Minibinder design against an RNase III domain-containing protein from Pyricularia

Target sequence: MSQAIEGIQTKIGHTFGNQRLCDEALTAAGVTLRMSATSQVHHLDGNAALALIGDGILQIGVGLRSRGLGESKGEASDRLKNIVSNKNLASIFDTAQLGPHVIGNPSQWGAISAKTKATVVEALLGAVYVDAGIEAAFAVMRHLQIE

Starting binder sequence: SDKEVKLWKEIIEFVVDNPSAILKIVFHPKNKKALKTFLKVAEEYAKENPNKKIDIIIKELKELLKKGLDEDTKEKILDKANKKLKKVEDDDDD

Co-folded model of the target and the binder:
């Protein structure tokens, strides 16, 4: 596939007004980055703040879906656990072919871990929310088939 | 927007018993608009649906709006809100 060329915005179904949010979401924790305005920048937390927001978006979006389906409390809890698991979010990451866009830890240390993949998905949802609000974040969830 | 306000009403009805997720979203440090929209909708909801948990959330978010959205203030208010929400659950069960 033409992975290096296809844009992140097409892959997640969102056009950022503030591209720096997208770049932040794609930045793995603990990464040292070079920026044109500085020789080197340490991003100790990387995308963690955005991922925390994305975790909240996932919980609400999945919960509203479970309510719409009439699921019991136990069914909704099990469904949420499965959807937000590192395994499932890493699968979403791979299906959307997000790997080429991750900043800081690509093939240099082997394959991207499932946790890093999941965190990027969460951080992208958080970034979309900050950029364009909760309706836009839920639209990205639908585009990525996070249900 | 009007769509976002309607969506927030649905969210409030869902997460009254699960407030941690909504606190993560409405405590965004760079977007006071989401916080103000949530407070407007939550206050209208609380008028018709008395609930100790939503009252605590409204109170703490108003404090956040007054004090500013830096990370230290956000963490303090979130911590305080979570403690009060836990206390309400414990007291009601007793």
């Amino acid at each position: 596939m033409s992975q290096a060329i296809e844009g992140i915005q097409t892959k997640i179904g969102h056009t950022f007004g503030n591209q720096r949010l997208c770049d932040e979401a794609l930045t793995a924790a603990g990464v040292t980055l070079r920026m044109s305005a500085t020789s080197q920048v340490h991003h100790l937390d990387g995308n963690a703040a955005l991922a925390l927001i994305g975790d909240g978006i996932l919980q609400i979006g999945v919960g509203l879906r479970s309510r719409g389906l009439g699921e019991s409390k136990g069914e909704a809890s099990d469904r949420l656990k499965n959807i937000v698991s590192n395994k499932n979010l890493a699968s979403i990451f791979d299906t959307a072919q997000l790997g080429p866009h991750v900043i800081g830890n690509p093939s240099q240390w082997g394959a991207i871990s499932a946790k890093t993949k999941a965190t990027v998905v969460e951080a992208l949802l958080g970034a979309v929310y900050v950029d364009a609000g909760i309706e836009a974040a839920f639209a990205v969830m639908r585009h990525l088939q996070i249900e | 927007s009007d769509k976002e306000v309607k969506l927030w009403k649905e969210i409030i009805e869902f997460v009254v018993d699960n407030p941690s997720a909504i606190l993560k979203i409405v405590f965004h440090p760079k977007n006071k608009k989401a916080l103000k929209t949530f407070l407007k909708v939550a206050e209208e909801y609380a008028k018709e649906n008395p609930n100790k948990k939503i009252d605590i959330i409204i109170k703490e978010l108003k404090e956040l709006l007054k004090k500013g959205l830096d990370e230290d203030t956000k963490e303090k208010i979130l911590d305080k809100a979570n403690k009060k929400l836990k206390k309400v659950e414990d007291d009601d069960d007793d």

All structures and binding outcomes described here were computed, not measured.

Trial 1. Binder Trp8, in helix 1, was changed to Val. The starting design had no reliable placement on the target, so the tryptophan's partners were unknown. All told, the variant was predicted to bind more weakly. It also lacked a dependable pose, leaving no contacts to explain the drop.

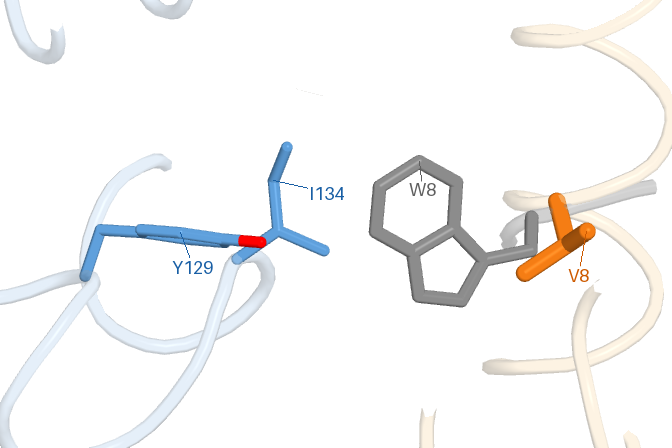
Trp8 to Val near target Tyr129 and Ile134, with the old side chain gray, the new one orange and target residues blue. Here and below, any dashes link polar atoms that lie close in one sampled model; the description keeps to bonds found in a majority of the models.

Trial 2. Three substitutions were made in helix 1 of the starting design: Ile11 to Gln, Glu13 to Gln and Phe14 to Trp. None of the old residues had established contacts. The changes left a weaker predicted binder. Its position on the target remained uncertain, so no structural reason could be given.

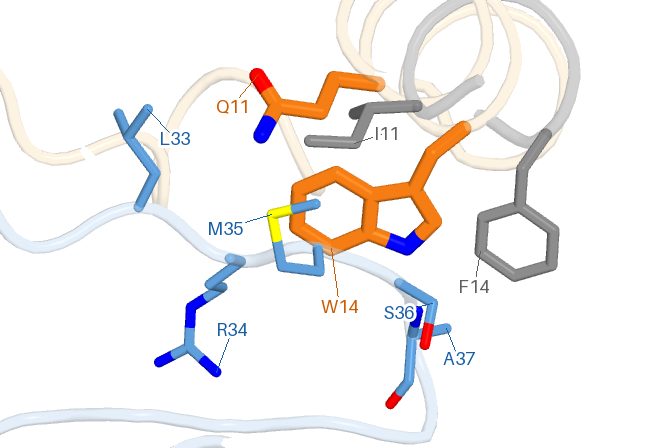
Phe14 to Trp and Ile11 to Gln beside target Leu33 to Ala37, with the old binder laid onto the new pose.

Trial 3. Binder Ile25, in helix 2, was changed to Val, and in the following loop Pro29 to Ala and Lys30 to Pro. Their original partners were likewise unknown. Set against the incumbent, the variant's predicted binding was far superior, and it became the new incumbent. A defined pose emerged: Val25 nestled against target Gly56, Ile57, Ile60 and Tyr129, and its backbone hydrogen-bonded to Tyr129. Ala29 grazed Tyr129, and Pro30 lay against target Gly133. Compact valine may have suited this hydrophobic patch while the relocated proline reshaped the loop, but the effects could not be separated.

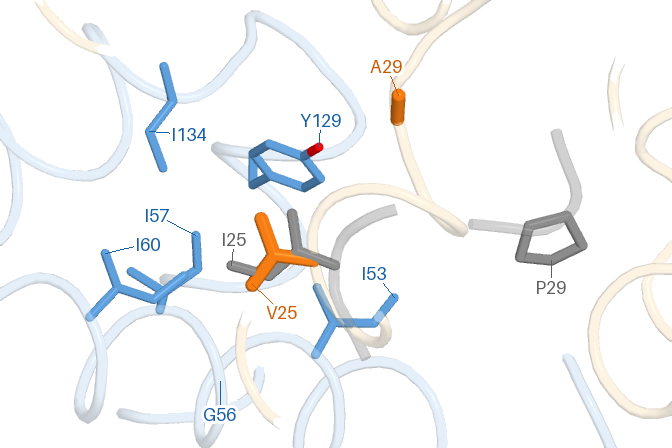
Ile25 to Val and Pro29 to Ala, with target Gly56, Ile57, Ile60 and Tyr129.

Trial 4. Binder Val25 was changed to Tyr, Ala29 to Gln and Glu71 to Gln. Val25 had filled the patch beside target Tyr129, Ala29 had brushed that tyrosine, and Glu71, in helix 5, had no lasting contact. Swapping in these residues left a far weaker predicted binder, with no reliable pose. Crowding by the large aromatic ring at position 25 was a plausible cause, though untested alone.

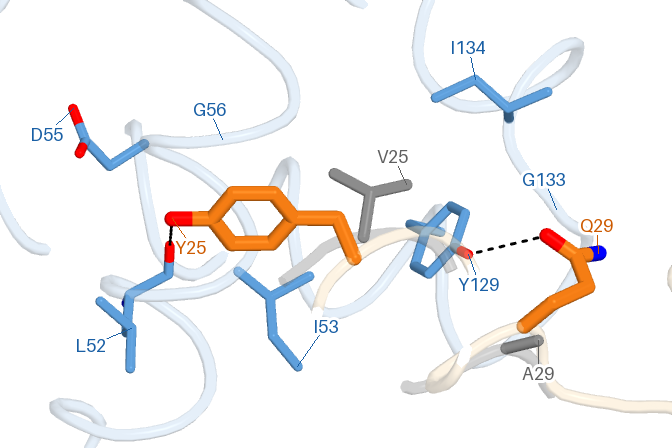
Val25 to Tyr and Ala29 to Gln, with target Ile53, Gly56 and Tyr129.

Trial 5. Binder Glu13 was changed to Asp, Ile22 to Thr and Ile56 to Val. Glu13 had rested on target Arg67 and formed a salt bridge with it, Ile22 in helix 2 had touched target Ile60, and Ile56 in helix 4 had no persistent contact. Together the substitutions raised predicted affinity, and all were carried forward. Asp13 kept the salt bridge without the packing, Thr22 still met Ile60, and Val56 stayed off the interface. The backbone of binder Glu10 gained a hydrogen bond to Arg67. The shorter acid may have seated helix 1 better, but its share of the gain was unknown.

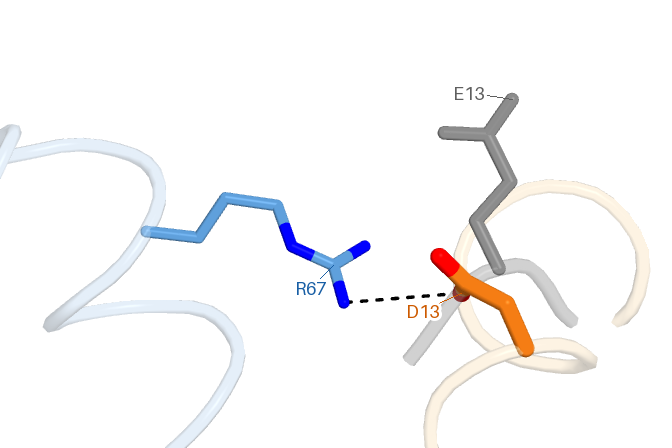
Glu13 to Asp beside target Arg67.

Trial 6. Binder Asp13 was changed to Gln, Phe14 to Arg and Val26 to Ile. Asp13 had paired with target Arg67, Phe14 had contacted target Gln59 and Ile60, and Val26 had skimmed target Tyr129. Modelling indicated greatly diminished binding. Gln13 made no lasting contact, Arg14 lay against target Leu64 and Arg67, and Ile26 remained peripheral. Losing a salt bridge while placing a positive charge beside Arg67 probably accounted for much of the loss.

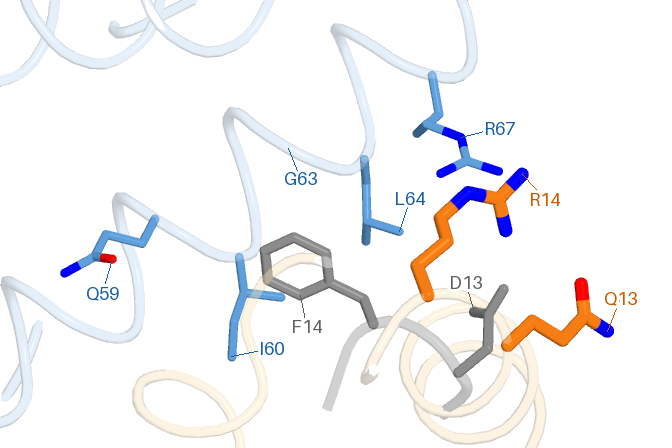
Phe14 to Arg and Asp13 to Gln, with target Gln59, Ile60, Leu64 and Arg67.

Trial 7. Binder His28, which rested on target Ile53 from helix 2, was changed to Leu. Overall, the variant was expected to bind more weakly. Leu28 still reached Ile53, but contacts shifted along helix 1: binder Glu4 gained a hydrogen bond to the backbone of target Ile134, while binder Ile11 left target Ile60 and binder Glu10 lost its bond to target Arg67. These mixed changes offered no clear explanation.

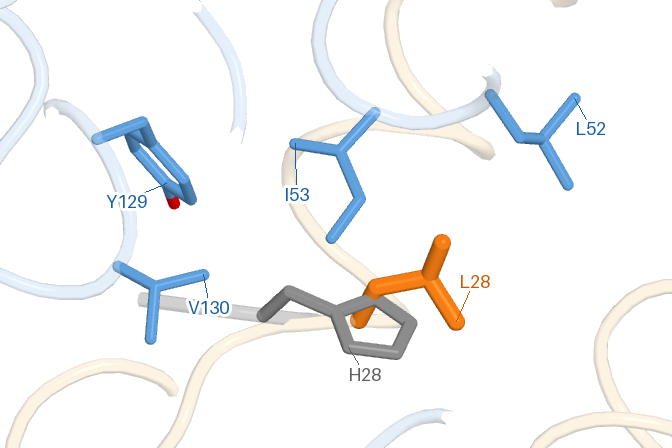
His28 to Leu, with target Leu52, Ile53, Tyr129 and Val130.

Trial 8. Binder Trp8, by now lying against target Ile134, was changed to Met. This left a stronger predicted binder, which became the incumbent. Met8 kept the Ile134 contact, and binder Glu4 gained packing on target Gly133 and a hydrogen bond to the Ile134 backbone, although binder Glu10 lost its bond to target Arg67. A long, flexible side chain may have fitted more easily than the bulky tryptophan while retaining a reach that valine lacked.

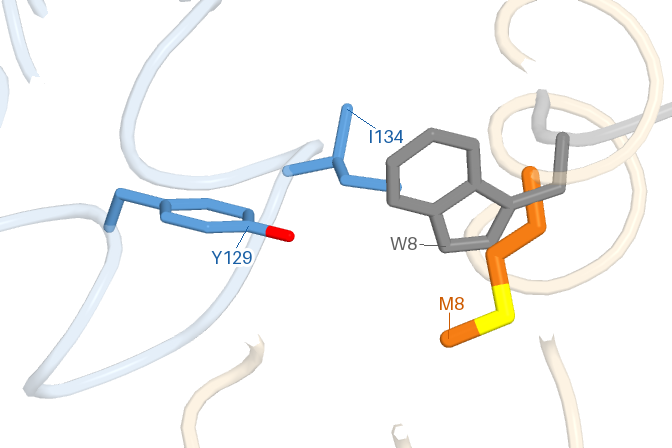
Trp8 to Met, with target Tyr129 and Ile134.

Trial 9. Binder Phe14, which lay across target Ile60, Gly63, Leu64 and Arg67, was changed to Met. Compared with the incumbent, predicted binding was about the same, and Phe14 was retained. Met14 covered the same residues, suggesting that this surface needed hydrophobic bulk more than an aromatic ring. Binder Glu4 lost its contacts with target Gly133 and Ile134 at no evident net cost.

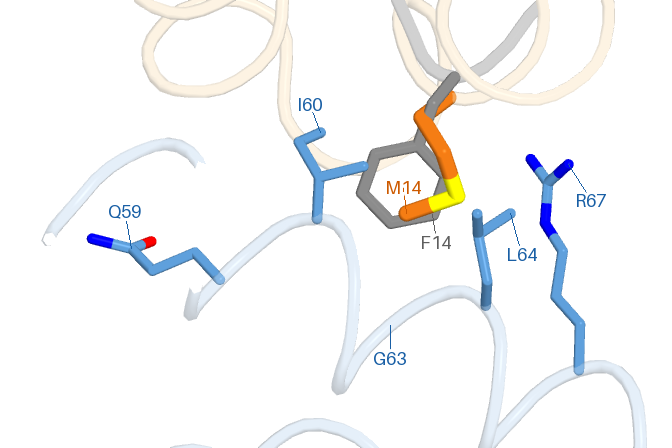
Phe14 to Met, with target Ile60, Gly63, Leu64 and Arg67.

Trial 10. Binder Glu4 was changed to Gln. From the start of helix 1, the glutamate had contacted target Gly133 and Ile134 and hydrogen-bonded to the backbone of Ile134 and Glu135, despite the latter's like charge. Swapping in Gln left a far weaker predicted binder. Gln4 only grazed Glu135, and binder Met8 and Phe38 both came away from Ile134. A carboxylate accepts hydrogen bonds from backbone NH groups more strongly than a neutral amide does, so Glu4 probably anchored this end of the interface.

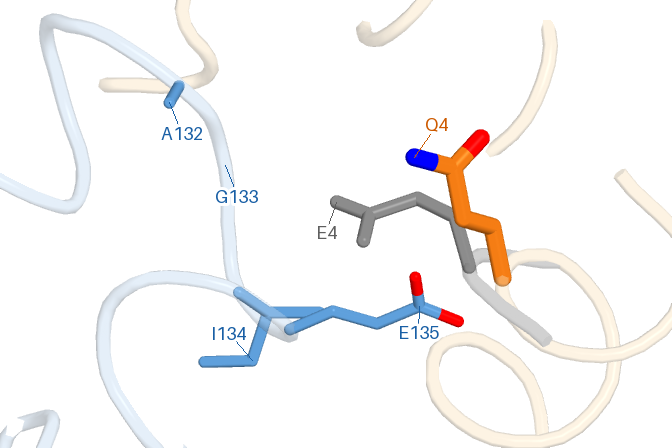
Glu4 to Gln, with target Gly133, Ile134 and Glu135.

Trial 11. Binder Asp17 was changed to Pro, Ala29 to Val and Phe38 to Leu. Asp17, late in helix 1, had formed a salt bridge with target Arg67, Ala29 had lightly touched target Tyr129, and Phe38 had reached target Ile134 from helix 3. The combination lowered predicted affinity. Pro17 and Leu38 made no sustained contact, Val29 stayed marginal, and binder Glu4 slipped off target Gly133 and Ile134. Either the lost charge pair or the thinner cover on Ile134 could have contributed.

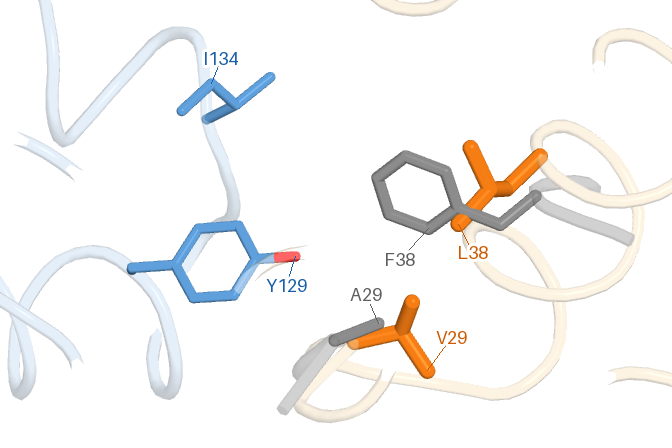
Phe38 to Leu and Ala29 to Val, with target Tyr129 and Ile134.

Trial 12. Binder Glu4 was changed to Asp, Asp13 to Glu and Pro30 to Lys. Glu4 had bonded to the target backbone at Ile134 and Glu135, Asp13 had engaged target Arg67, and Pro30 had rested on target Tyr129 and Val130. Binding was estimated to be greatly diminished, and the pose became uncertain. Asp4 may have been too short to reach the backbone, or the loop may have needed its proline. Glu13 had been compatible with a defined pose earlier.

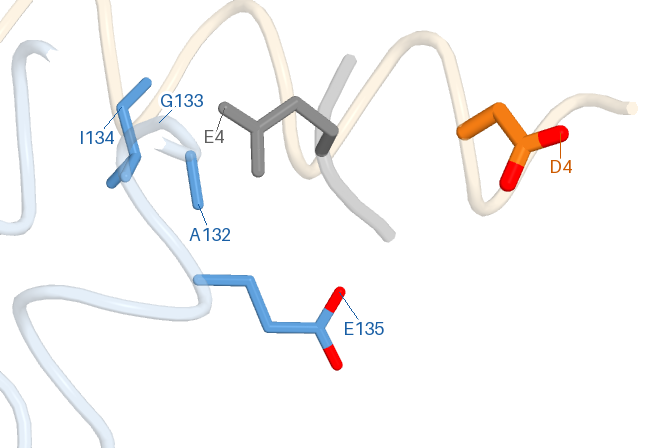
Glu4 to Asp near target Gly133, Ile134 and Glu135, with the variant laid onto the earlier design's pose.

Trial 13. Binder Glu4 was changed to Ala, Ala21 to Thr and His28 to Leu. Glu4 had gripped the target backbone at Ile134 and Glu135, Ala21 in helix 2 had met target Gln59 and Ile60, and His28 had touched target Ile53. All told, the variant was predicted to bind more weakly. Ala4 only brushed Glu135, Thr21 kept just Gln59, and Leu28 stayed on Ile53. The missing carboxylate was a likely factor, though Leu28 had also been unfavorable alone. The contacts did not show why the drop was smaller than with Gln4.

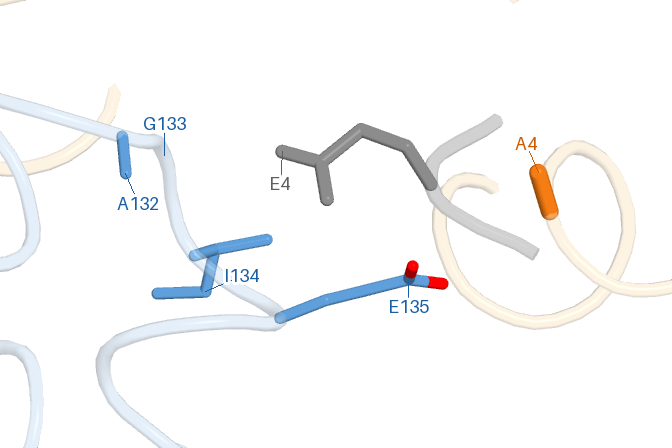
Glu4 to Ala, with target Gly133, Ile134 and Glu135.

Trial 14. Binder Glu89, in helix 5 and without lasting target contact, was changed to Leu. This left an about equally good predicted binder, and the incumbent was kept. Leu89 also stayed clear of the target, which probably explained the neutral result.

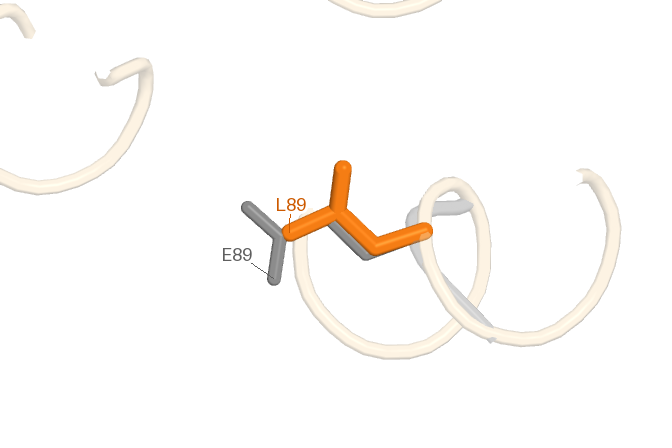
Glu89 to Leu, with no target residue close enough to be drawn.

Trial 15. Binder Asp13 was changed to Glu, Val15 to Ala and Pro30 to Lys. Asp13 had held target Arg67 through a salt bridge and a backbone hydrogen bond, Val15 in helix 1 had no regular target contact, and Pro30 had sat on target Tyr129 and Val130. Set against the incumbent, predicted binding was far inferior. Glu13 only skimmed Arg67, Ala15 remained off the interface, and Lys30 moved to target Asp131, hydrogen-bonding to its backbone. Binder Met8 and Phe38 left target Ile134. Losing the rigid proline and the salt bridge together may have loosened both sides of the interface.

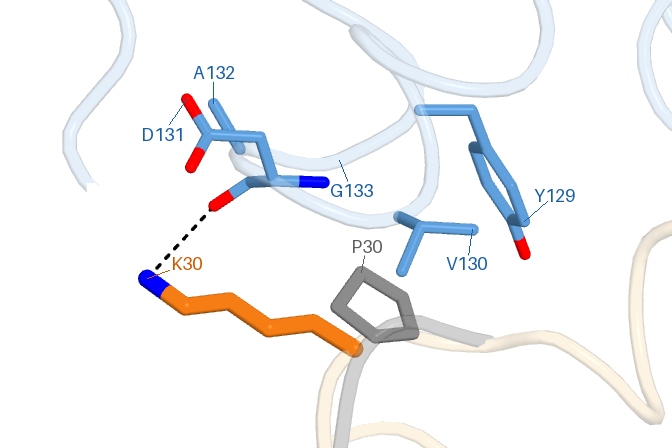
Pro30 to Lys, with target Tyr129, Val130 and Asp131.

The best design came from trial 8 and was predicted to bind far better than the start, with a confidently modelled interface. It carried Met8, Asp13, Thr22, Val25, Ala29, Pro30 and Val56.

Final binder sequence: SDKEVKLMKEIIDFVVDNPSATLKVVFHAPNKKALKTFLKVAEEYAKENPNKKIDVIIKELKELLKKGLDEDTKEKILDKANKKLKKVEDDDDD

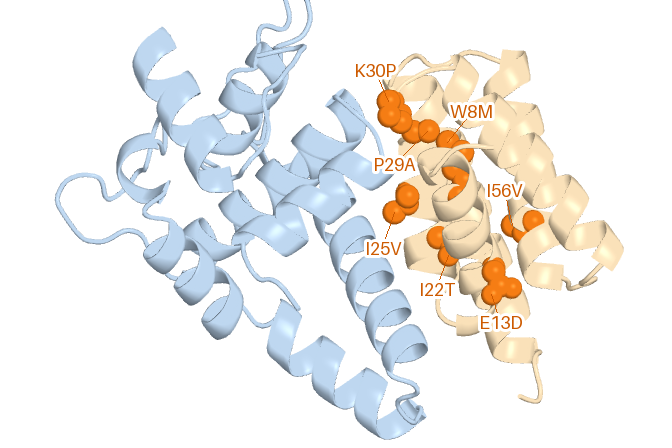
The whole final complex, with the target pale blue, the binder pale orange and side chains that differ from the start as orange spheres.

For this target, the predictions favored hydrophobic packing flanked by acidic anchors. Binder position 25 suited a compact valine against target Gly56, Ile57, Ile60 and Tyr129, with proline at binder position 30 on Tyr129 and Val130, although neither was tested alone. Binder position 14 accepted Phe or Met over target Ile60 and Leu64. Target Ile134 was covered by binder Leu7, Met8, Ile11 and Phe38, with Met preferred to Trp at position 8. The favored anchors were binder Glu4, against the target backbone at Ile134 and Glu135, and binder Asp13 and Asp17, against target Arg67.

The predictions argued against Gln at binder position 4 and Leu in place of His28. With less certainty, because these changes came in groups, they also disfavored shortening Glu4, removing the acids or adding positive charge near target Arg67, placing a bulky residue at binder position 25, and replacing binder Pro30 with Lys.